# Side-chain swaps in an antibody Fv modelled against an MmcQ/YjbR protein

The target is an MmcQ/YjbR family DNA-binding protein from Bacillota, or possibly one domain of it. Its site combines strands and loops, where aromatic and aliphatic side chains lie among several lysines.

Target sequence: MNKKELAAHCLTQTGAREDYPFGPDPLVMKVASKMFALISDEGGFDNIALKCEPETAYLLRQQYAAVKPGYHLNKQHWNTVVMDGTVPDEEIRAMIDHSYALVARKLTRAEKQSLGL

The binder is an antibody Fv, with its heavy and light chains each numbered sequentially.

Starting design: VH: EVQLVQSGAEVKKPGSSVKVSCKASGGDLSIYIVSWVRQAPGQGLEWMGGILAIFNEINYAQKFQGRVTITADESTSTAYMELSSLRSEDTAVYYCAREDFKDGQYDSWGQGTLVTVSS VL: NFMLTQPHSVSESPGKTVTISCTRSSGSIDEGYLYWYQQRPGSAPTTVIYRYDKRPSGVPDRFSGSIDSSSNSASLTISGLKTEDEADYYCQSESLYTNDRVFGGGTKLTVL

Modelled complex:
Amino acid sequence: MNKKELAAHCLTQTGAREDYPFGPDPLVMKVASKMFALISDEGGFDNIALKCEPETAYLLRQQYAAVKPGYHLNKQHWNTVVMDGTVPDEEIRAMIDHSYALVARKLTRAEKQSLGL
Amino acid sequence: EVQLVQSGAEVKKPGSSVKVSCKASGGDLSIYIVSWVRQAPGQGLEWMGGILAIFNEINYAQKFQGRVTITADESTSTAYMELSSLRSEDTAVYYCAREDFKDGQYDSWGQGTLVTVSS
Amino acid sequence: NFMLTQPHSVSESPGKTVTISCTRSSGSIDEGYLYWYQQRPGSAPTTVIYRYDKRPSGVPDRFSGSIDSSSNSASLTISGLKTEDEADYYCQSESLYTNDRVFGGGTKLTVL
Repeated sequence: MNKKELAAHCLTQTGAREDYPFGPDPLVMKVASKMFALISDEGGFDNIALKCEPETAYLLRQQYAAVKPGYHLNKQHWNTVVMDGTVPDEEIRAMIDHSYALVARKLTRAEKQSLGL
Repeated sequence: EVQLVQSGAEVKKPGSSVKVSCKASGGDLSIYIVSWVRQAPGQGLEWMGGILAIFNEINYAQKFQGRVTITADESTSTAYMELSSLRSEDTAVYYCAREDFKDGQYDSWGQGTLVTVSS
Repeated sequence: NFMLTQPHSVSESPGKTVTISCTRSSGSIDEGYLYWYQQRPGSAPTTVIYRYDKRPSGVPDRFSGSIDSSSNSASLTISGLKTEDEADYYCQSESLYTNDRVFGGGTKLTVL
């Protein structure tokens, strides 16, 4: 998957929107006021930072060389996935869906109601 | 140009808690890591933890885990650090600093808050 | 976690060059970015080098940073030394596996 495809999948999530708090790169994917994905093309490959439970995040890093600790993020809860072709696209989509669910679960009651969650 | 203004000096007794504030003028703190760094008299710098509000992420140095609580109020552009169970060795200047998310540099520092712990 | 070891003090004359070392105890020096801070007495620190070798705007080009993988260390080099460079200097890096930012013990630079 490339940056455009990653963003497109993120935008299938309810209430997901693009934001550019850091300028054109990286792209931030938000639900309400909270980020659930950070998409960048730094380092010659497109990459996406995604939230994950600490034990699952660790296991994914052992399974895939392309899965690394989140750069300048909480390394227990965030992975950076490099789009080098070694992680199957279906698994990347599942990781996006999971990151969104973790973040959306922690929204306020008012925010959840506003979004129909 | 952002200025970080910290709350004033405090004198505390052992076993009590202190809460230091750090207010940003003219900037959005939510997209920066707001870090807390302390310096005991005549000693070096020691990172205590930080908050990145845009990700709802709070991180503590292992040494301070369980004693430090870091929060932010986005409506007032203010971060807070609370240190509990104070001891004499917690006497230090406490700095807040704004850490750029992309390049990791501290691009603005508060003036420091002296906390003195004595009986 | 790891430690960053710096010399306690260095001194040199105006106009000369000084190098301050920063040695990492475990893990590789290049696995987390490394930063250098200057702190004058009574002041908050300021960044003089970020991401190994980059200077913030306003920092003179006589300040330079480098790393050496064989000695697992970083160096801050100050050429054309001025009396205003007299300060404490700290290196800092981050752990790849924890969230800690680790500071070196600091180096007092005296300009004689």

All structures and binding outcomes described here come from a structure prediction model, not from measurement. Each mutant is made from, and compared with, the best design so far, called the template.

## 1. Heavy Lys102 to Phe

With Phe replacing Lys102 in heavy CDR3, predicted binding is essentially unchanged. Lys hydrogen-bonds to the backbone of target Asp25 and rests on Pro26. Phe keeps Pro26 and trades the Asp25 bond for contact with target Phe22 and a bond from its own backbone to Tyr71. Gains and losses appear to cancel, and the template stays.

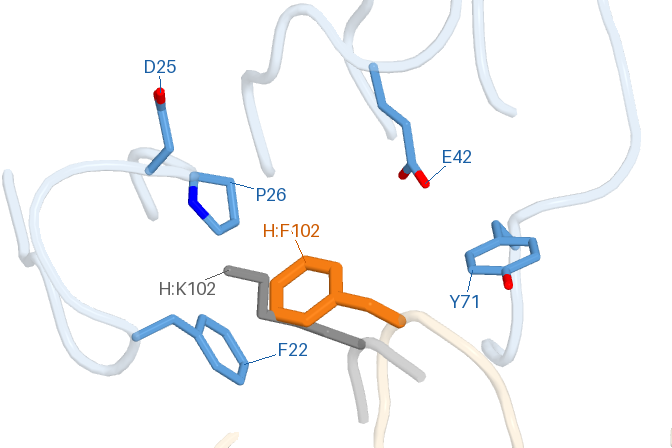
Heavy Lys102 (gray) to Phe (orange) is shown with target Phe22, Asp25, Pro26 and Tyr71 (blue). Dashes in these pictures mark polar contacts in a single prediction; the text counts only contacts that most of the models share.

## 2. Light Tyr35 to Trp

Swapping Tyr35 to Trp in light CDR1 leaves predicted binding about the same. Tyr only grazes target His72, and the larger Trp finds no lasting contact. Neither ring seems to contribute much, and Tyr is retained.

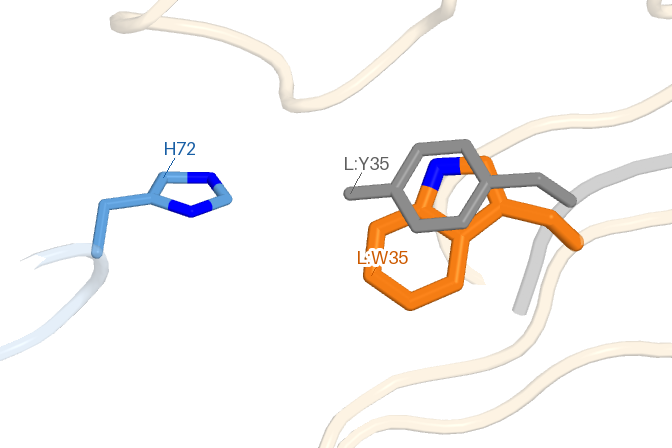
Light Tyr35 to Trp is shown beside target His72.

## 3. Heavy Glu57 to Val

The swap of Glu57 to Val in heavy CDR2 is expected to reduce affinity sharply. Glu lies against target Trp78 and hydrogen-bonds to it, a bond that the short, nonpolar Val cannot make. That loss is a plausible cause, although the mutant cannot be placed reliably on the target. Glu stays.

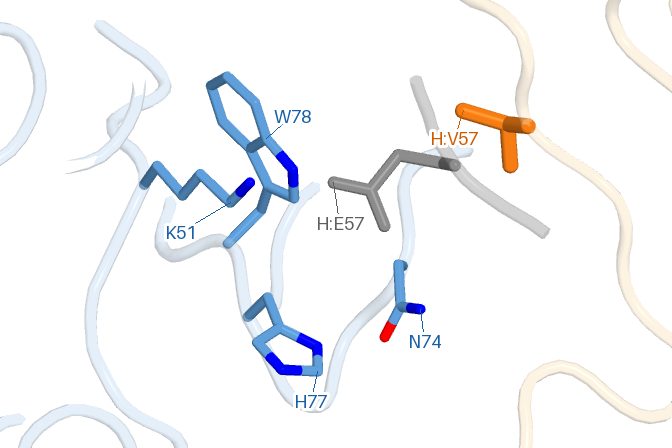
Heavy Glu57 to Val appears with target Lys51, Asn74 and Trp78.

## 4. Heavy Phe55 to Arg

Predicted binding is far weaker when Phe55 in heavy CDR2 becomes Arg. Phe sits on a hydrophobic patch formed by target Met35, Leu38 and Leu73, whereas the mutant yields no dependable complex. Burying a positive charge in this patch is probably costly, and the swap is dropped.

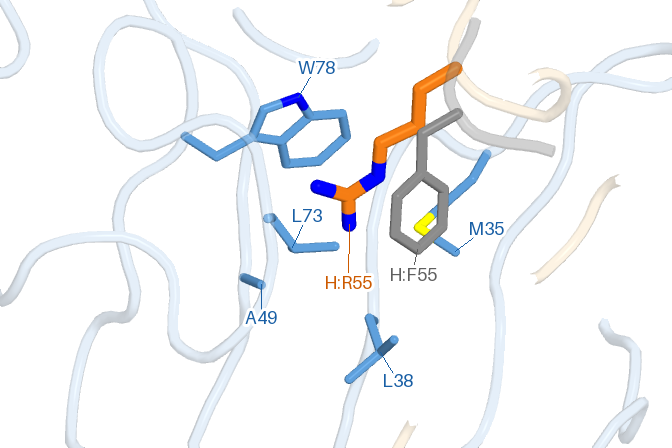
Heavy Phe55 to Arg is drawn with target Met35, Leu38 and Leu73.

## 5. Heavy Asn59 to Glu

Predicted binding is improved when Asn59 in heavy CDR2 becomes Glu. Asn touches and hydrogen-bonds to target Asn74, while Glu bonds to the backbone of target Leu73. Meanwhile light Glu94 loses its salt bridge to target Lys75, and light Asn99 its bond to target Gln76. These contacts do not readily explain the gain. The mutant becomes the template.

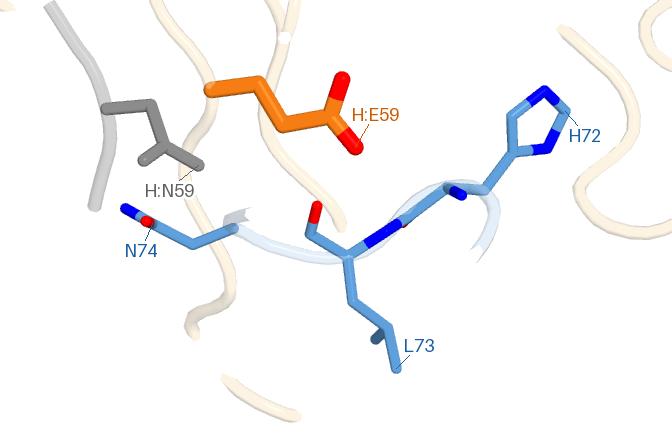
Heavy Asn59 to Glu is shown with target His72, Leu73 and Asn74.

## 6. Heavy Phe101 to Leu

The Phe101 to Leu mutant, in heavy CDR3, greatly underperforms in silico. Phe nestles among target Phe22, Leu38, His72 and Leu73, and its backbone bonds to His72. With Leu, no trustworthy arrangement emerges. Hydrophobicity alone seems insufficient without the broad, flat ring, and Phe is kept.

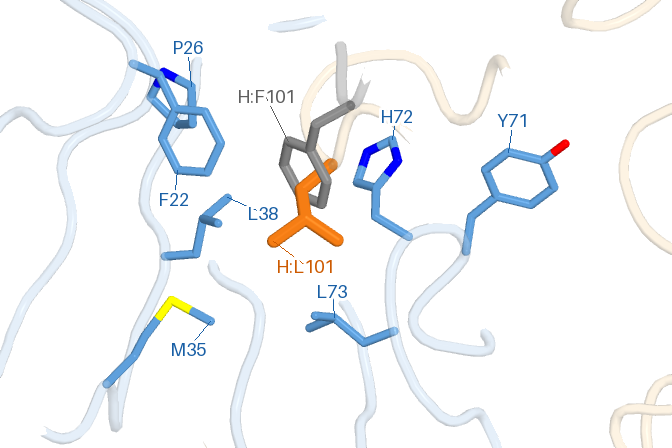
Heavy Phe101 to Leu appears among target Phe22, Leu38, His72 and Leu73.

## 7. Heavy Lys102 to Ile

Changing heavy Lys102 to Ile is expected to enhance affinity. In this template, Lys bonds to the backbone of target Phe22 and Asp25. Ile instead packs against Phe22, preserving the Pro26 contact and its own backbone bond to target Tyr71. Heavy Phe55 also gains contact with target Lys30. A compact, branched group may fit better than Phe, though Phe was tested on an earlier template. Ile is carried forward.

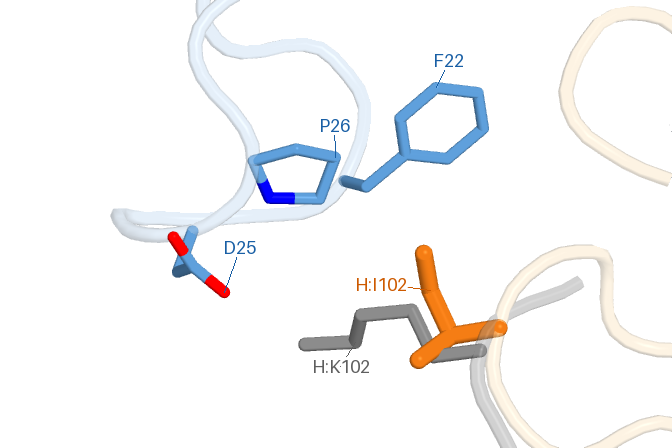
Heavy Lys102 to Ile is drawn with target Phe22, Asp25 and Pro26.

## 8. Heavy Glu57 to Tyr

With heavy Glu57 changed to Tyr, predicted binding is reduced. Tyr gives up target Trp78 to lie against Met35 and Leu73 and bond to the Asn74 backbone. Other contacts shift both ways: light Glu94 regains its salt bridge, but heavy Ile31, Ile33 and Phe55 lose target Phe22, His72 and Lys30, respectively. The bulky ring may unsettle the surrounding fit, and Glu remains.

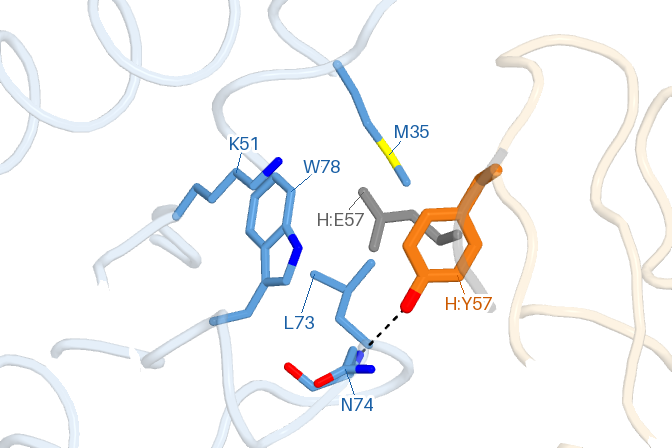
Heavy Glu57 to Tyr is shown with target Met35, Leu73, Asn74 and Trp78.

## 9. Light Arg51 to Lys

The swap of Arg51 to Lys in light CDR2 is expected to hurt. Arg forms a salt bridge with target Glu42 and a hydrogen bond to Tyr71, and Lys sustains neither. Since the charge is conserved, the reach and multiple donors of the guanidinium group probably matter. The template keeps Arg.

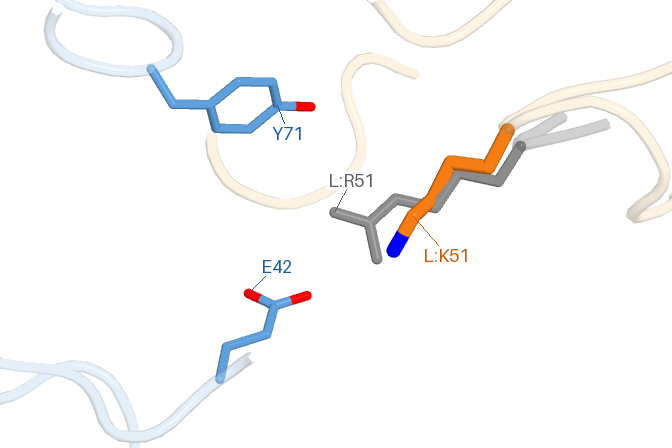
Light Arg51 to Lys appears with target Glu42 and Tyr71.

## 10. Heavy Phe101 to Asn

Replacing heavy Phe101 with Asn makes predicted binding much weaker. The mutant has no reliable docked structure, so its contacts cannot be read. A small polar amide presumably cannot fill the space that the ring occupies among target Phe22, Leu38, His72 and Leu73. The swap is discarded.

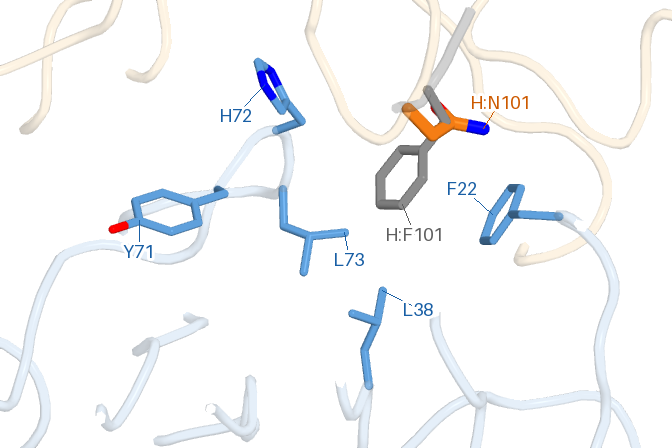
Heavy Phe101 to Asn is drawn among target Phe22, Leu38, His72 and Leu73.

## 11. Heavy Glu57 to Asp

The heavy Glu57 to Asp mutant underperforms the template in silico. Asp keeps the charge and the hydrogen bond to target Trp78, but no longer rests on that ring. It lies against target Leu73 and Asn74 and bonds to the latter's backbone, while heavy Phe55 loses target Lys30. The extra methylene of Glu seems to supply useful reach, and Glu is retained.

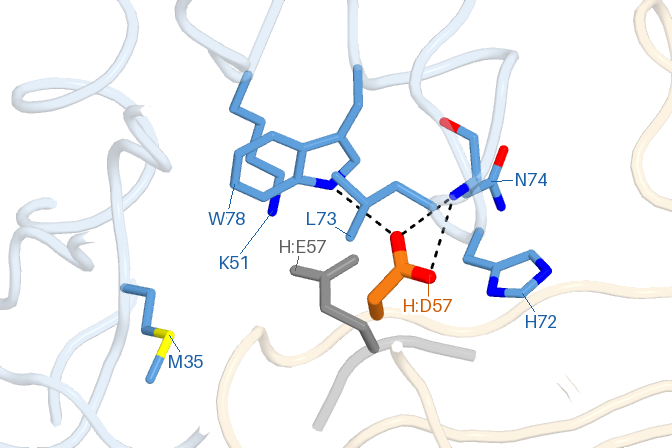
Heavy Glu57 to Asp is shown with target Leu73, Asn74 and Trp78.

## 12. Light Leu96 to Tyr

The Leu96 to Tyr mutant, in light CDR3, outperforms the template in silico. Leu merely brushes target Pro69 and Lys75, whereas Tyr settles against Pro69. Aromatic faces often pair well with proline rings, which may account for the gain. Tyr joins the template.

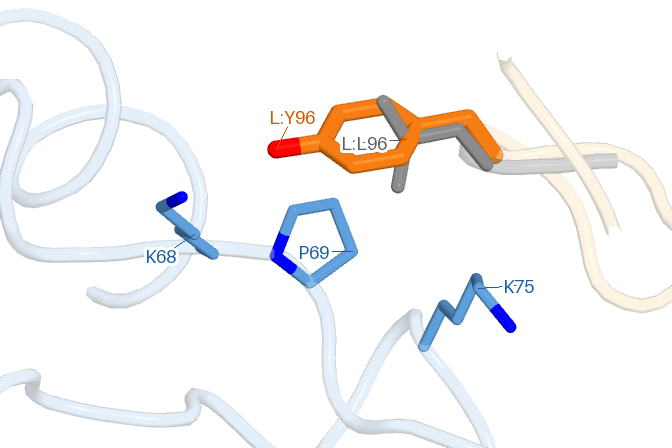
Light Leu96 to Tyr appears with target Lys68, Pro69 and Lys75.

## 13. Light Tyr96 to Asp

Predicted binding is greatly reduced when light Tyr96 becomes Asp. Packing against target Pro69 gives way to glancing contact with Pro69 and Lys75, and heavy Phe55 loses target Lys30. Asp forms no salt bridge with the nearby lysines, so it may shed water without compensation. Tyr stays.

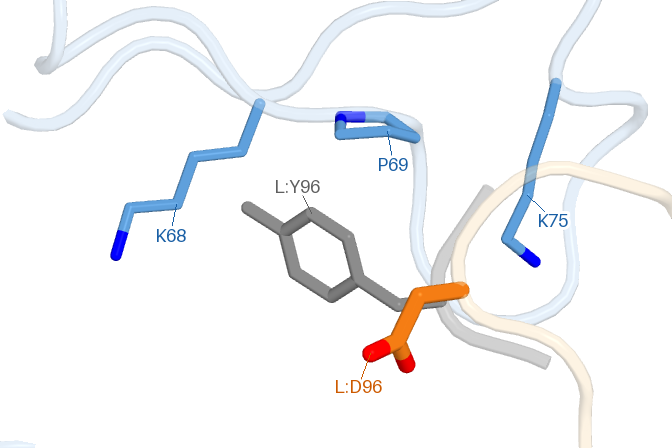
Light Tyr96 to Asp is drawn with target Lys68, Pro69 and Lys75.

## 14. Heavy Phe101 to Tyr

Swapping heavy Phe101 to Tyr is expected to reduce affinity. Tyr preserves the contacts with target Phe22, Leu38 and His72 and adds a bond to the Tyr71 backbone, but loses Leu73. The penalty is milder than with Leu or Asn, suggesting that the ring suits this pocket while the hydroxyl fits awkwardly. Phe remains.

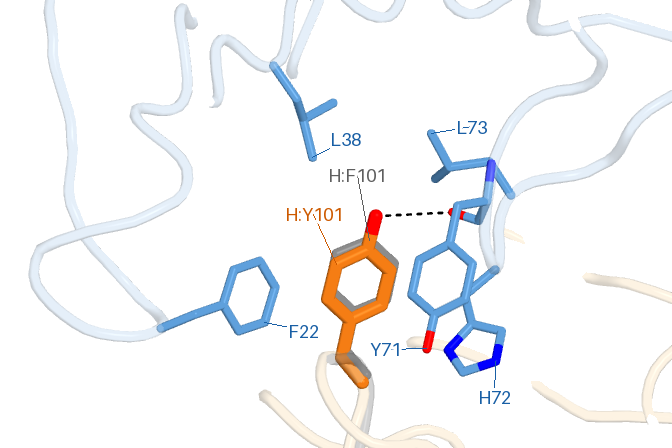
Heavy Phe101 to Tyr is shown with target Phe22, Leu38, Tyr71, His72 and Leu73.

## 15. Heavy Asn56 to Glu

With Glu in place of Asn56 in heavy CDR2, predicted binding is weaker. Asn scarcely reaches target Lys34, while Glu lies along it and forms a salt bridge. Heavy Phe55, however, loses target Lys30. The new ion pair may be worth less than the packing it disturbs, though the contacts do not settle this. Asn is kept.

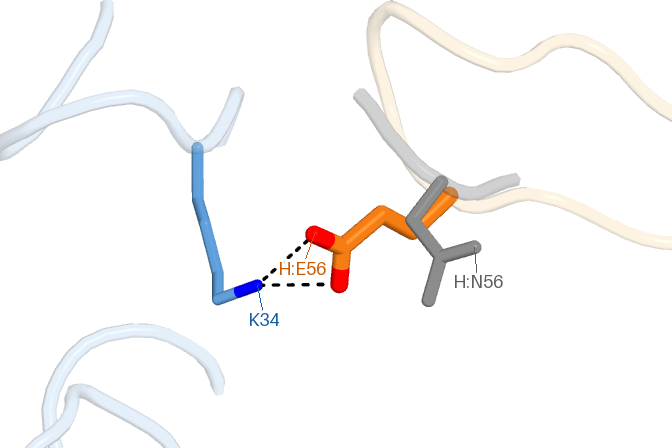
Heavy Asn56 to Glu appears beside target Lys34.

## 16. Light Glu94 to Arg

Changing Glu94 to Arg in light CDR3 is expected to hurt severely. In this template, Glu touches and hydrogen-bonds to target His72, while Arg holds no stable contact. Light Asn99 gains packing against target Lys75, but heavy Ile33, Glu59 and Ile102 lose contacts with target His72, Leu73 and Tyr71, respectively. The longer, oppositely charged side chain apparently disturbs how both chains meet this loop. Glu stays.

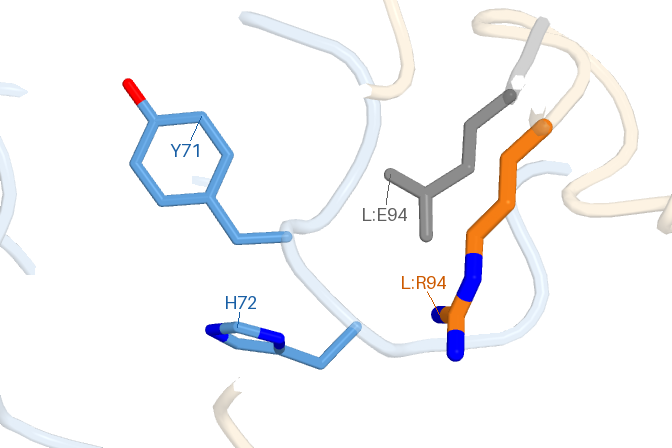
Light Glu94 to Arg is drawn with target Tyr71 and His72.

## The resulting design and what the target favors

The best design carries heavy Asn59 to Glu, heavy Lys102 to Ile and light Leu96 to Tyr. Its predicted binding is far stronger than that of the starting design, and its interface is modelled with confidence.

Final design: VH: EVQLVQSGAEVKKPGSSVKVSCKASGGDLSIYIVSWVRQAPGQGLEWMGGILAIFNEIEYAQKFQGRVTITADESTSTAYMELSSLRSEDTAVYYCAREDFIDGQYDSWGQGTLVTVSS VL: NFMLTQPHSVSESPGKTVTISCTRSSGSIDEGYLYWYQQRPGSAPTTVIYRYDKRPSGVPDRFSGSIDSSSNSASLTISGLKTEDEADYYCQSESYYTNDRVFGGGTKLTVL

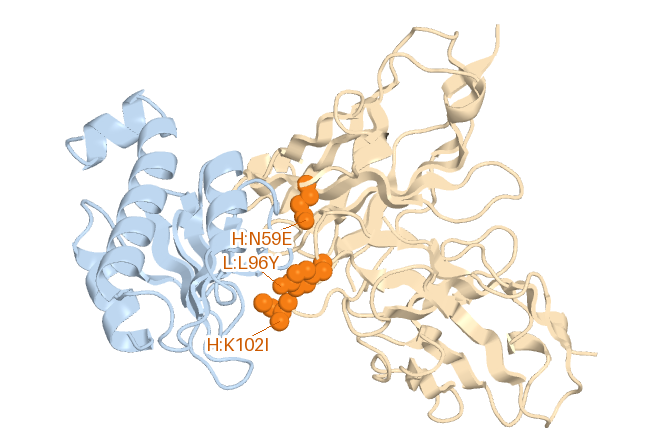
The final complex shows the target in pale blue and the binder in pale orange, with side chains that differ from the start as orange spheres.

The predictions favor a hydrophobic center built from the heavy chain. Heavy Phe101 lies among target Phe22, Leu38, His72 and Leu73, heavy Phe55 covers target Pro21, Phe22, Val28, Lys30 and Met35, and the branched heavy Ile102 meets target Phe22 and Pro26. Light Tyr96 adds an aromatic face against target Pro69.

Around this center, they favor polar side chains of particular length and charge. Heavy Glu57 reaches target Trp78 and Lys51, heavy Glu59 lies along target Leu73 and Asn74, light Glu94 bonds to target His72, and light Arg51 bonds to target Tyr71.

The largest predicted penalties come from removing the ring at heavy 101, placing Arg at heavy 55 or light 94, Val at heavy 57, or Asp at light 96. The predictions also disfavor the conservative swaps tried at heavy 57, heavy 101 and light 51, as well as Glu at heavy 56 despite its added salt bridge.